A tryptophan amid a helical surface of lysine, arginines and hydrophobic side chains distinguished this site on DOCK3_0, a protein from Neoptera. The binder was a 63-residue helical miniprotein. All structures and outcomes described here were computed, not measured.

Target sequence: MWTTTKTTKYGVAVYNWRGDTRYGLPLEIGETVQILEECADWYRGFSTKNRTVKGIFPSSYIHLKPCKIENEGLFESVIPVEDPVVREVTLVLREWGSIWKRLYVEREIYKFNTLRKVMRELLEWRRQLLAGTLTTDQTRELKLRIINKVDWGNRAINILSRQSTRRQIASKTGKDERKATDIRGRTSISI

Starting binder: NEEYTEEELKALDEAFDLFKKFKDAQSSITYEEIKASMEKLKEKYKDLPEVVELANEIIDLYR

The binder's first and third helices lay around target W100 and Y104. Each variant was built on the best design so far and compared with it.

## Variant 1

E3R+E57L changed a loop glutamate that grazed target R107 and a third-helix glutamate that contacted target F112 and formed a salt bridge with R116. The pair was predicted to hinder binding severely. The binder shifted, with its R3 making no steady contact and L57 against target W100, R120 and L123. Both mutations removed negative charge near arginines, a plausible cost.

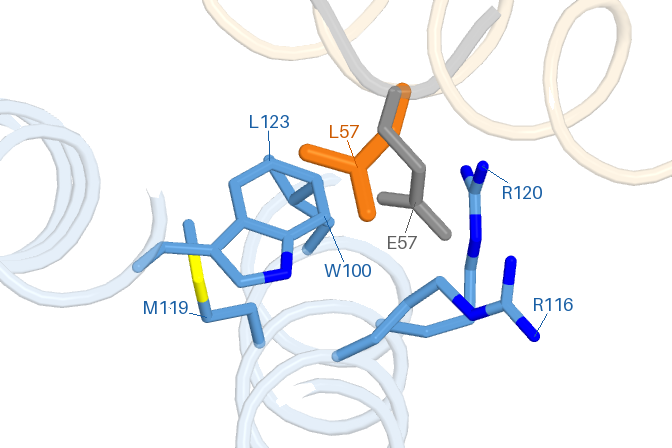
E57L near target W100, R116 and R120, with the old side chain gray and overlaid on the new pose, the new one orange and target residues blue. Each close-up shows one of several predicted models, with close polar atoms joined by dashes; some don't hold up in repeat predictions, and the text doesn't count them.

## Variant 2

A25T+E33I+E53M altered one position in each helix, of which only E53 even brushed the target, at Y104. The computed outcome was a steep decline. Binder T25, I33 and M53 met target V12, V14 and Y104, respectively, but these added contacts did not explain the loss.

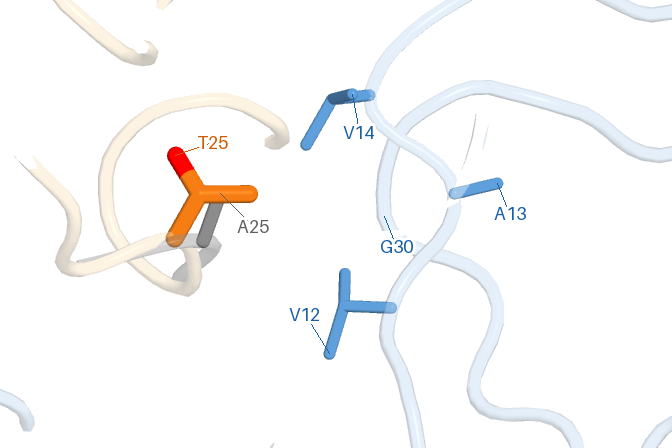
A25T beside target V12, A13 and V14.

## Variant 3

L12Q+D24V+E53I replaced a first-helix leucine resting on target Y104, an aspartate paired with target R94, and the marginal E53. The resulting binder was predicted to grip far less firmly. In a changed pose, binder Q12 still reached Y104, V24 had no steady partner and I53 skimmed target R116 and R120. The lost salt bridge or the added polarity beside Y104 may have mattered.

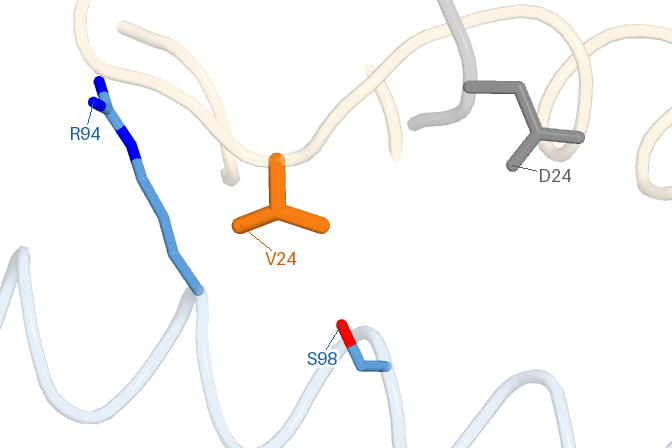
D24V near target R94 and S98.

## Variant 4

N1W+Q26F changed two loop residues: N1 made a backbone hydrogen bond to target R107, while Q26 hydrogen-bonded to target E82 and T90 and contacted R126. The mutations greatly loosened the modelled grip. No reliable binding pose emerged, leaving the cause unresolved.

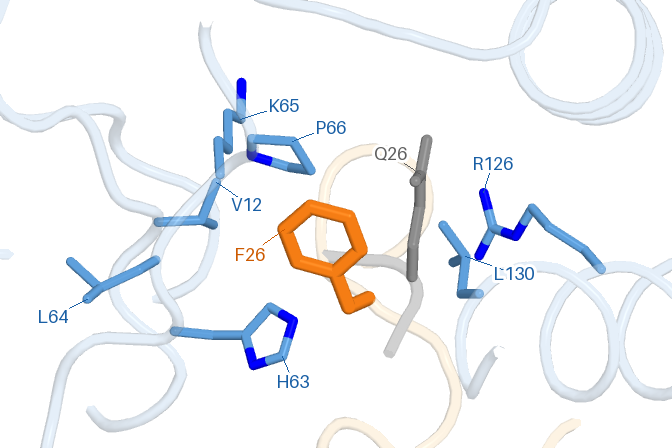
Q26F near target H63, R126 and L130.

## Variant 5

E2V+E33Q+L61Y altered E2, whose backbone bonded to target R107, the noncontacting E33, and third-helix L61, nestled among target W100, R116, R120 and L123. This set was predicted to hinder binding strongly. The binder could not be placed with confidence; tyrosine may have been too bulky for the leucine's niche.

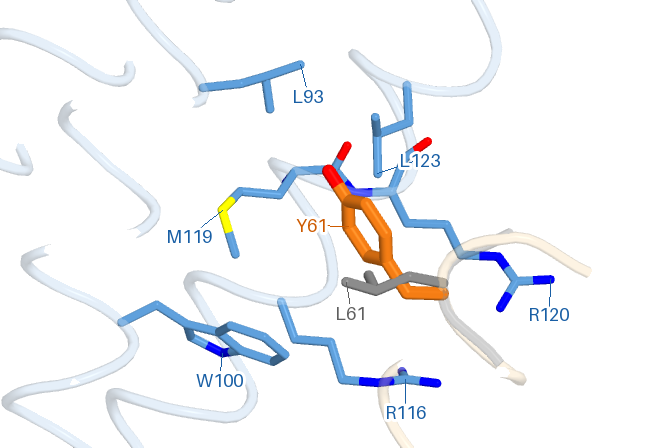
L61Y overlaid on the earlier pose, among target W100, R116, R120 and L123.

## Variant 6

L12V+K23I changed two first-helix residues: the leucine on target Y104 and a lysine that lay against target L93 and made a backbone hydrogen bond to R126. The predicted outcome was a large improvement, making this the best design so far. Both new residues kept those contacts, although binder L54 and E57 left target F112. Isoleucine probably suited hydrophobic L93 and removed a positive charge near target arginines, but neither mutation was tested alone.

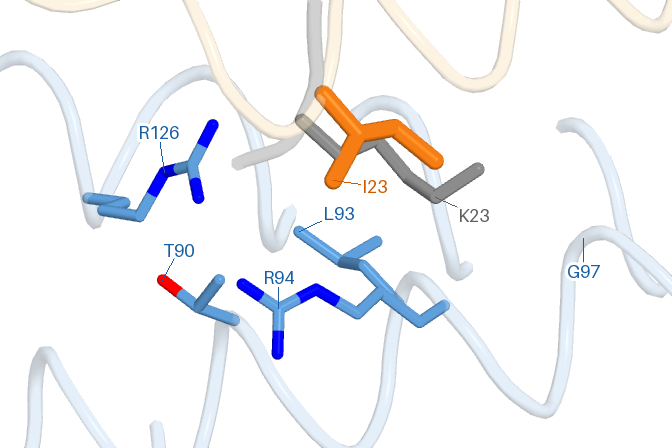
K23I beside target L93, R94 and R126.

## Variant 7

E2F+I58E replaced the glutamate by target R107 and a third-helix isoleucine lying on target W100. The modelled grip was far weaker, and no dependable pose was found. A carboxylate against the tryptophan ring would plausibly have been costly to bury.

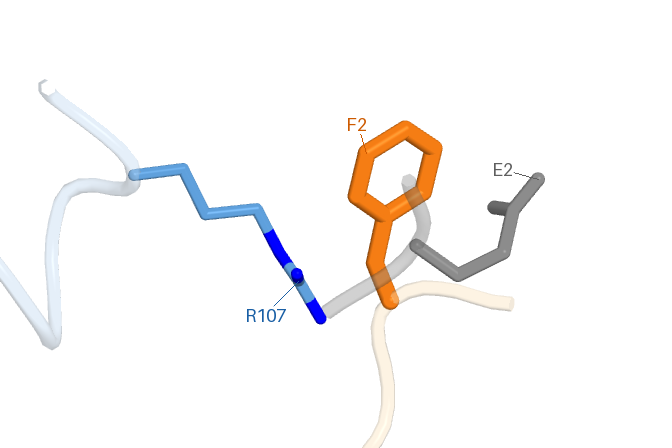
E2F overlaid on the earlier pose, near target R107.

## Variant 8

F16R+Q26A+R63P altered first-helix F16, which spanned target W100, K101 and Y104, along with Q26 on target R126 and the terminal R63, which grazed target R120. These mutations sharply loosened the predicted grip and left the pose uncertain. Arginine probably fitted poorly between aromatic rings and beside a lysine.

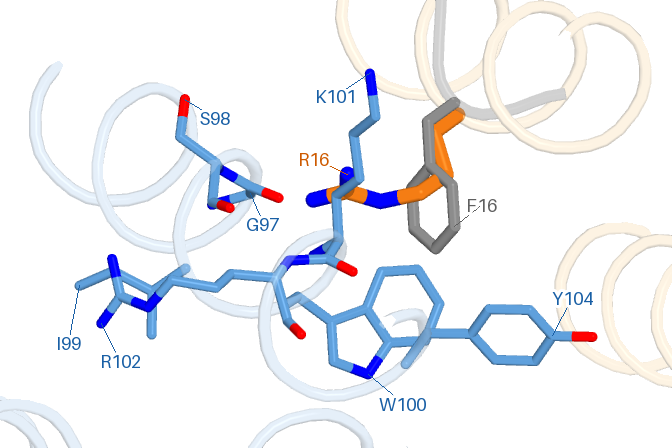
F16R overlaid on the earlier pose, near target W100, K101 and Y104.

## Variant 9

D60E+R63Q changed D60, which held target R120 through a salt bridge and a backbone hydrogen bond, and the nearby terminal arginine. The pair was predicted to be roughly binding-neutral and was not kept. Both new residues only brushed R120, suggesting that the salt bridge was dispensable.

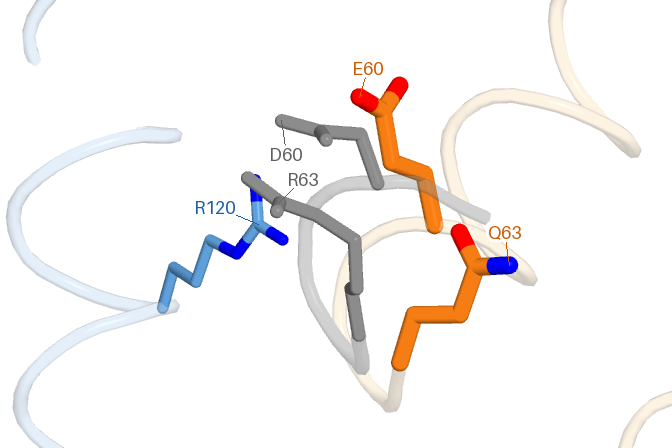
D60E and R63Q beside target R120.

## Variant 10

E2D+D13E+Q26F altered residues contacting target R107, K101 and R126, respectively. The computed outcome was essentially no change, and the best design so far stood. Binder D2 kept the backbone bond and E13 the salt bridge, while F26 lay on target T90, R126 and L130. Preserved charges probably helped, and phenylalanine at 26 was evidently tolerable in this background.

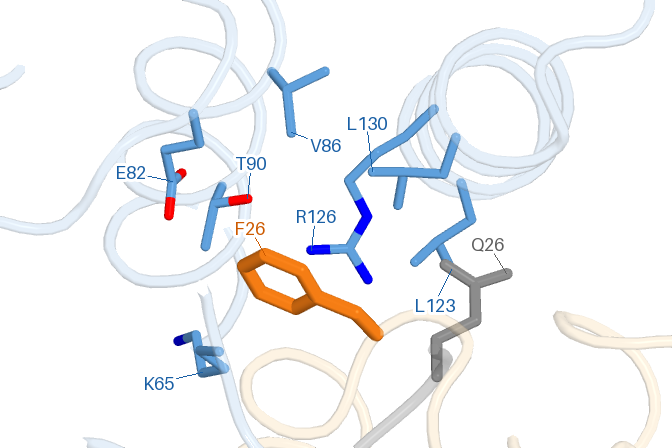
Q26F near target T90, R126 and L130.

## Variant 11

F19L+L61Q replaced first-helix F19, on target W100 and M119, and the leucine on W100's other binder-facing contacts with R116, R120 and L123 around it. This binder was predicted to grip about as firmly and was not adopted. Binder L19 retained W100, while Q61 contacted W100 and R120 and hydrogen-bonded to the R116 backbone. That bond may have offset the lost hydrophobic contact.

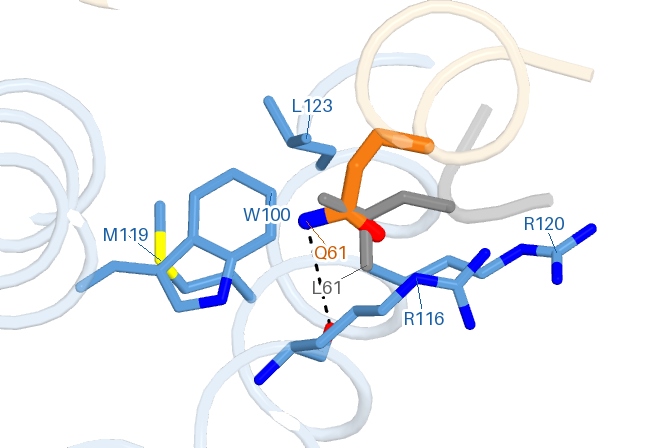
L61Q among target W100, R116 and R120.

## Variant 12

L9I+F16K changed a first-helix leucine that skimmed target V105 and the phenylalanine across target W100, K101 and Y104. The modelled grip loosened drastically, with no credible pose. As with arginine, positive charge at binder position 16 was the likelier cause.

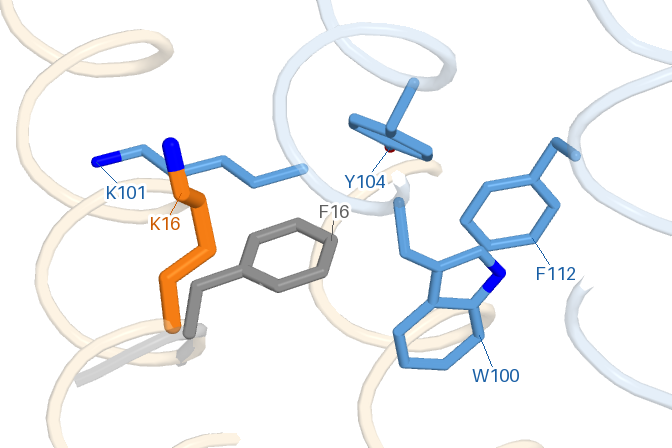
F16K overlaid on the earlier pose, near target W100, K101 and Y104.

## Variant 13

Y4F+L61Y altered L61, in its niche by target W100, and loop residue Y4, which lay along target Y104, V105 and R107 and hydrogen-bonded to the Y104 backbone. The pair was predicted to hinder binding greatly. Binder F4 kept the packing without the bond, and Y61 met target M119, R120 and L123. Binder I58 lost W100 and E57 lost its salt bridge, suggesting that tyrosine displaced the third helix.

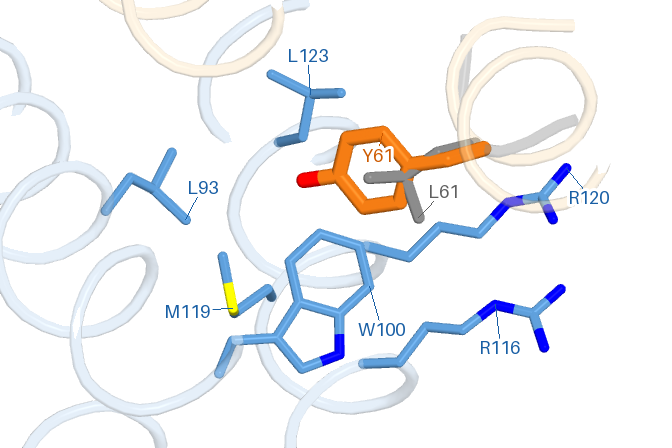
L61Y near target M119, R120 and L123.

## Variant 14

L9E+F16Y+L61Q changed the leucine near target V105 and two residues contacting target W100. The predicted outcome was a large decline. Binder E9 made no steady contact, Q61 behaved as in variant 11, and Y16 kept W100 and K101 but lost Y104, as did the side-chain packing of binder Y4 and V12. The added hydroxyl may have unsettled this cluster.

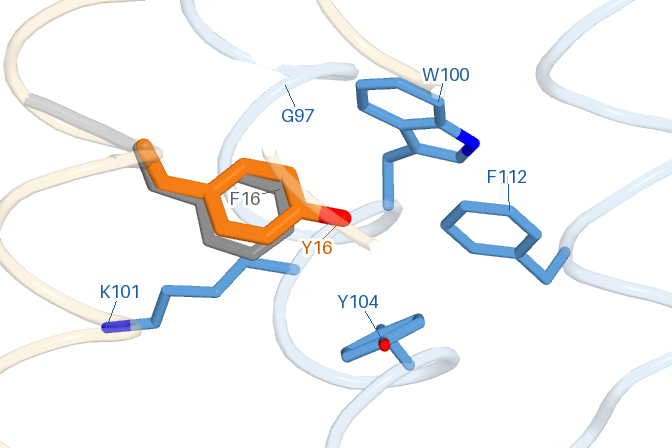
F16Y near target W100, K101 and Y104.

## Variant 15

K21N+Q26G+S37E replaced two helical residues with no steady target contact and the loop glutamine on target R126. This binder was predicted to grip more firmly and became the best design so far. Binder N21 and E37 stayed clear of the target, and G26 only grazed R126 and L130. The contacts did not explain the gain; loop flexibility or a more negative charge may have contributed.

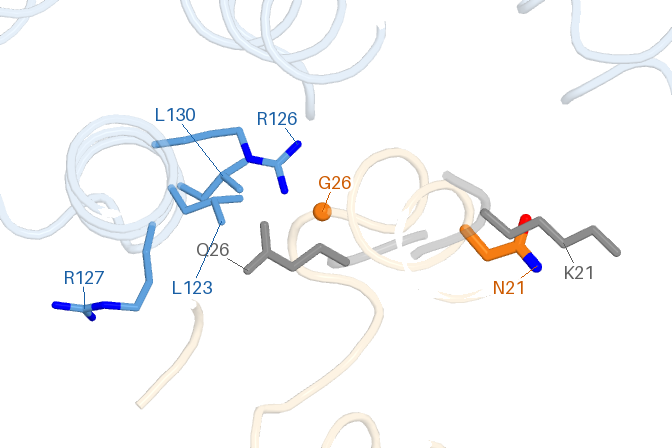
Q26G and K21N, with target R126 and L130.

## Variant 16

Y4V+F16W+I23D altered both aromatic residues on target Y104 and the isoleucine on target L93. The mutations greatly loosened the computed grip. Binder V4 only brushed V105 and R107, W16 shifted to G97, K101 and M119, and D23 formed a salt bridge with R126. Binder F19 also left W100, so new charge pairing apparently could not replace the lost packing.

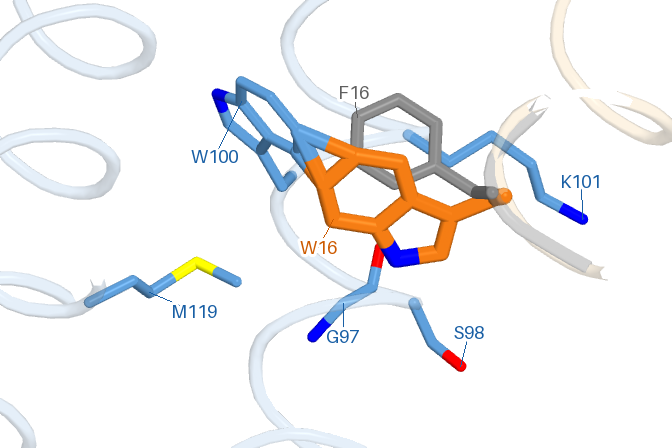
F16W near target G97, K101 and M119.

## Variant 17

D13Q+L61Y replaced the aspartate paired with target K101 and the leucine beside target W100. The pair was predicted to hinder binding severely. Binder Q13 traded the salt bridge for a hydrogen bond. Y61 contacted W100, R120 and L123 and bonded to the R116 backbone, but binder I58 again lost W100, consistent with crowding.

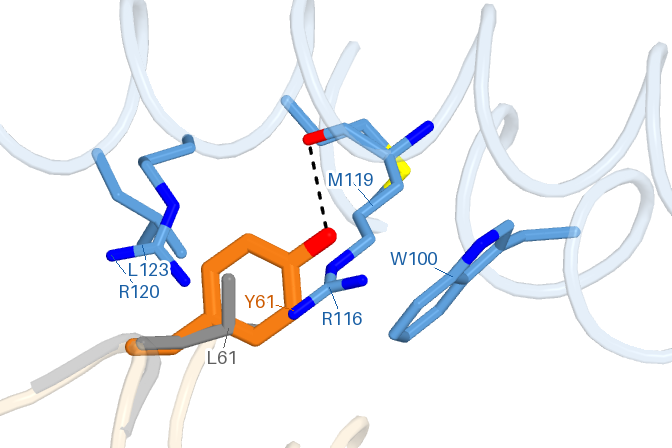
L61Y among target W100, R116, R120 and L123.

## Final design

Variant 15 was the best overall, carrying L12V+K21N+K23I+Q26G+S37E. Its interface was modelled confidently, and its predicted binding far exceeded that of the start.

Final sequence: NEEYTEEELKAVDEAFDLFKNFIDAGSSITYEEIKAEMEKLKEKYKDLPEVVELANEIIDLYR

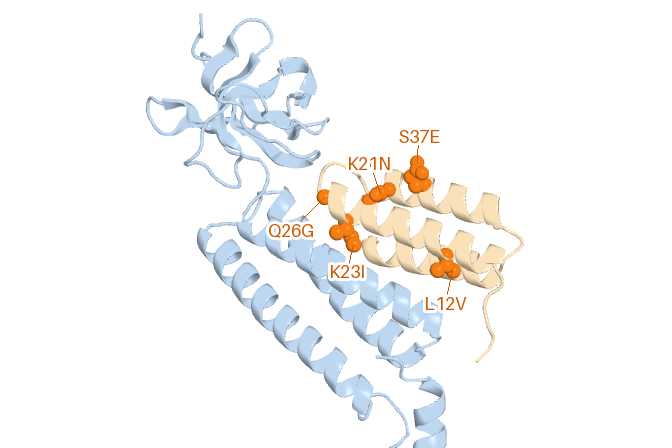
The final complex, with the target pale blue, the binder pale orange and mutated side chains as orange spheres.

The predictions favored a hydrophobic core around target W100 and Y104, although mutations were always tested in groups. Binder F16 appeared central, since every replacement accompanied a large loss. The core also drew on binder Y4, V12 and L54 at Y104, and on F19, I58 and L61 at W100, with I23 against target L93. Leucine was tolerated at 19 together with glutamine at 61.

Around this core, the favored designs placed acidic binder residues 13, 24, 50 and 57 against target K101, R94, R107 and R116, respectively. Binder position 2 tolerated either acid, position 26 accepted varied side chains, and the salt bridge from 60 appeared optional. The predictions argued against charged residues at 16, 23 or 58, larger rings at 16, tyrosine at 61, and removing the acids that faced the target's basic rim, apart from the flexibility seen at 60.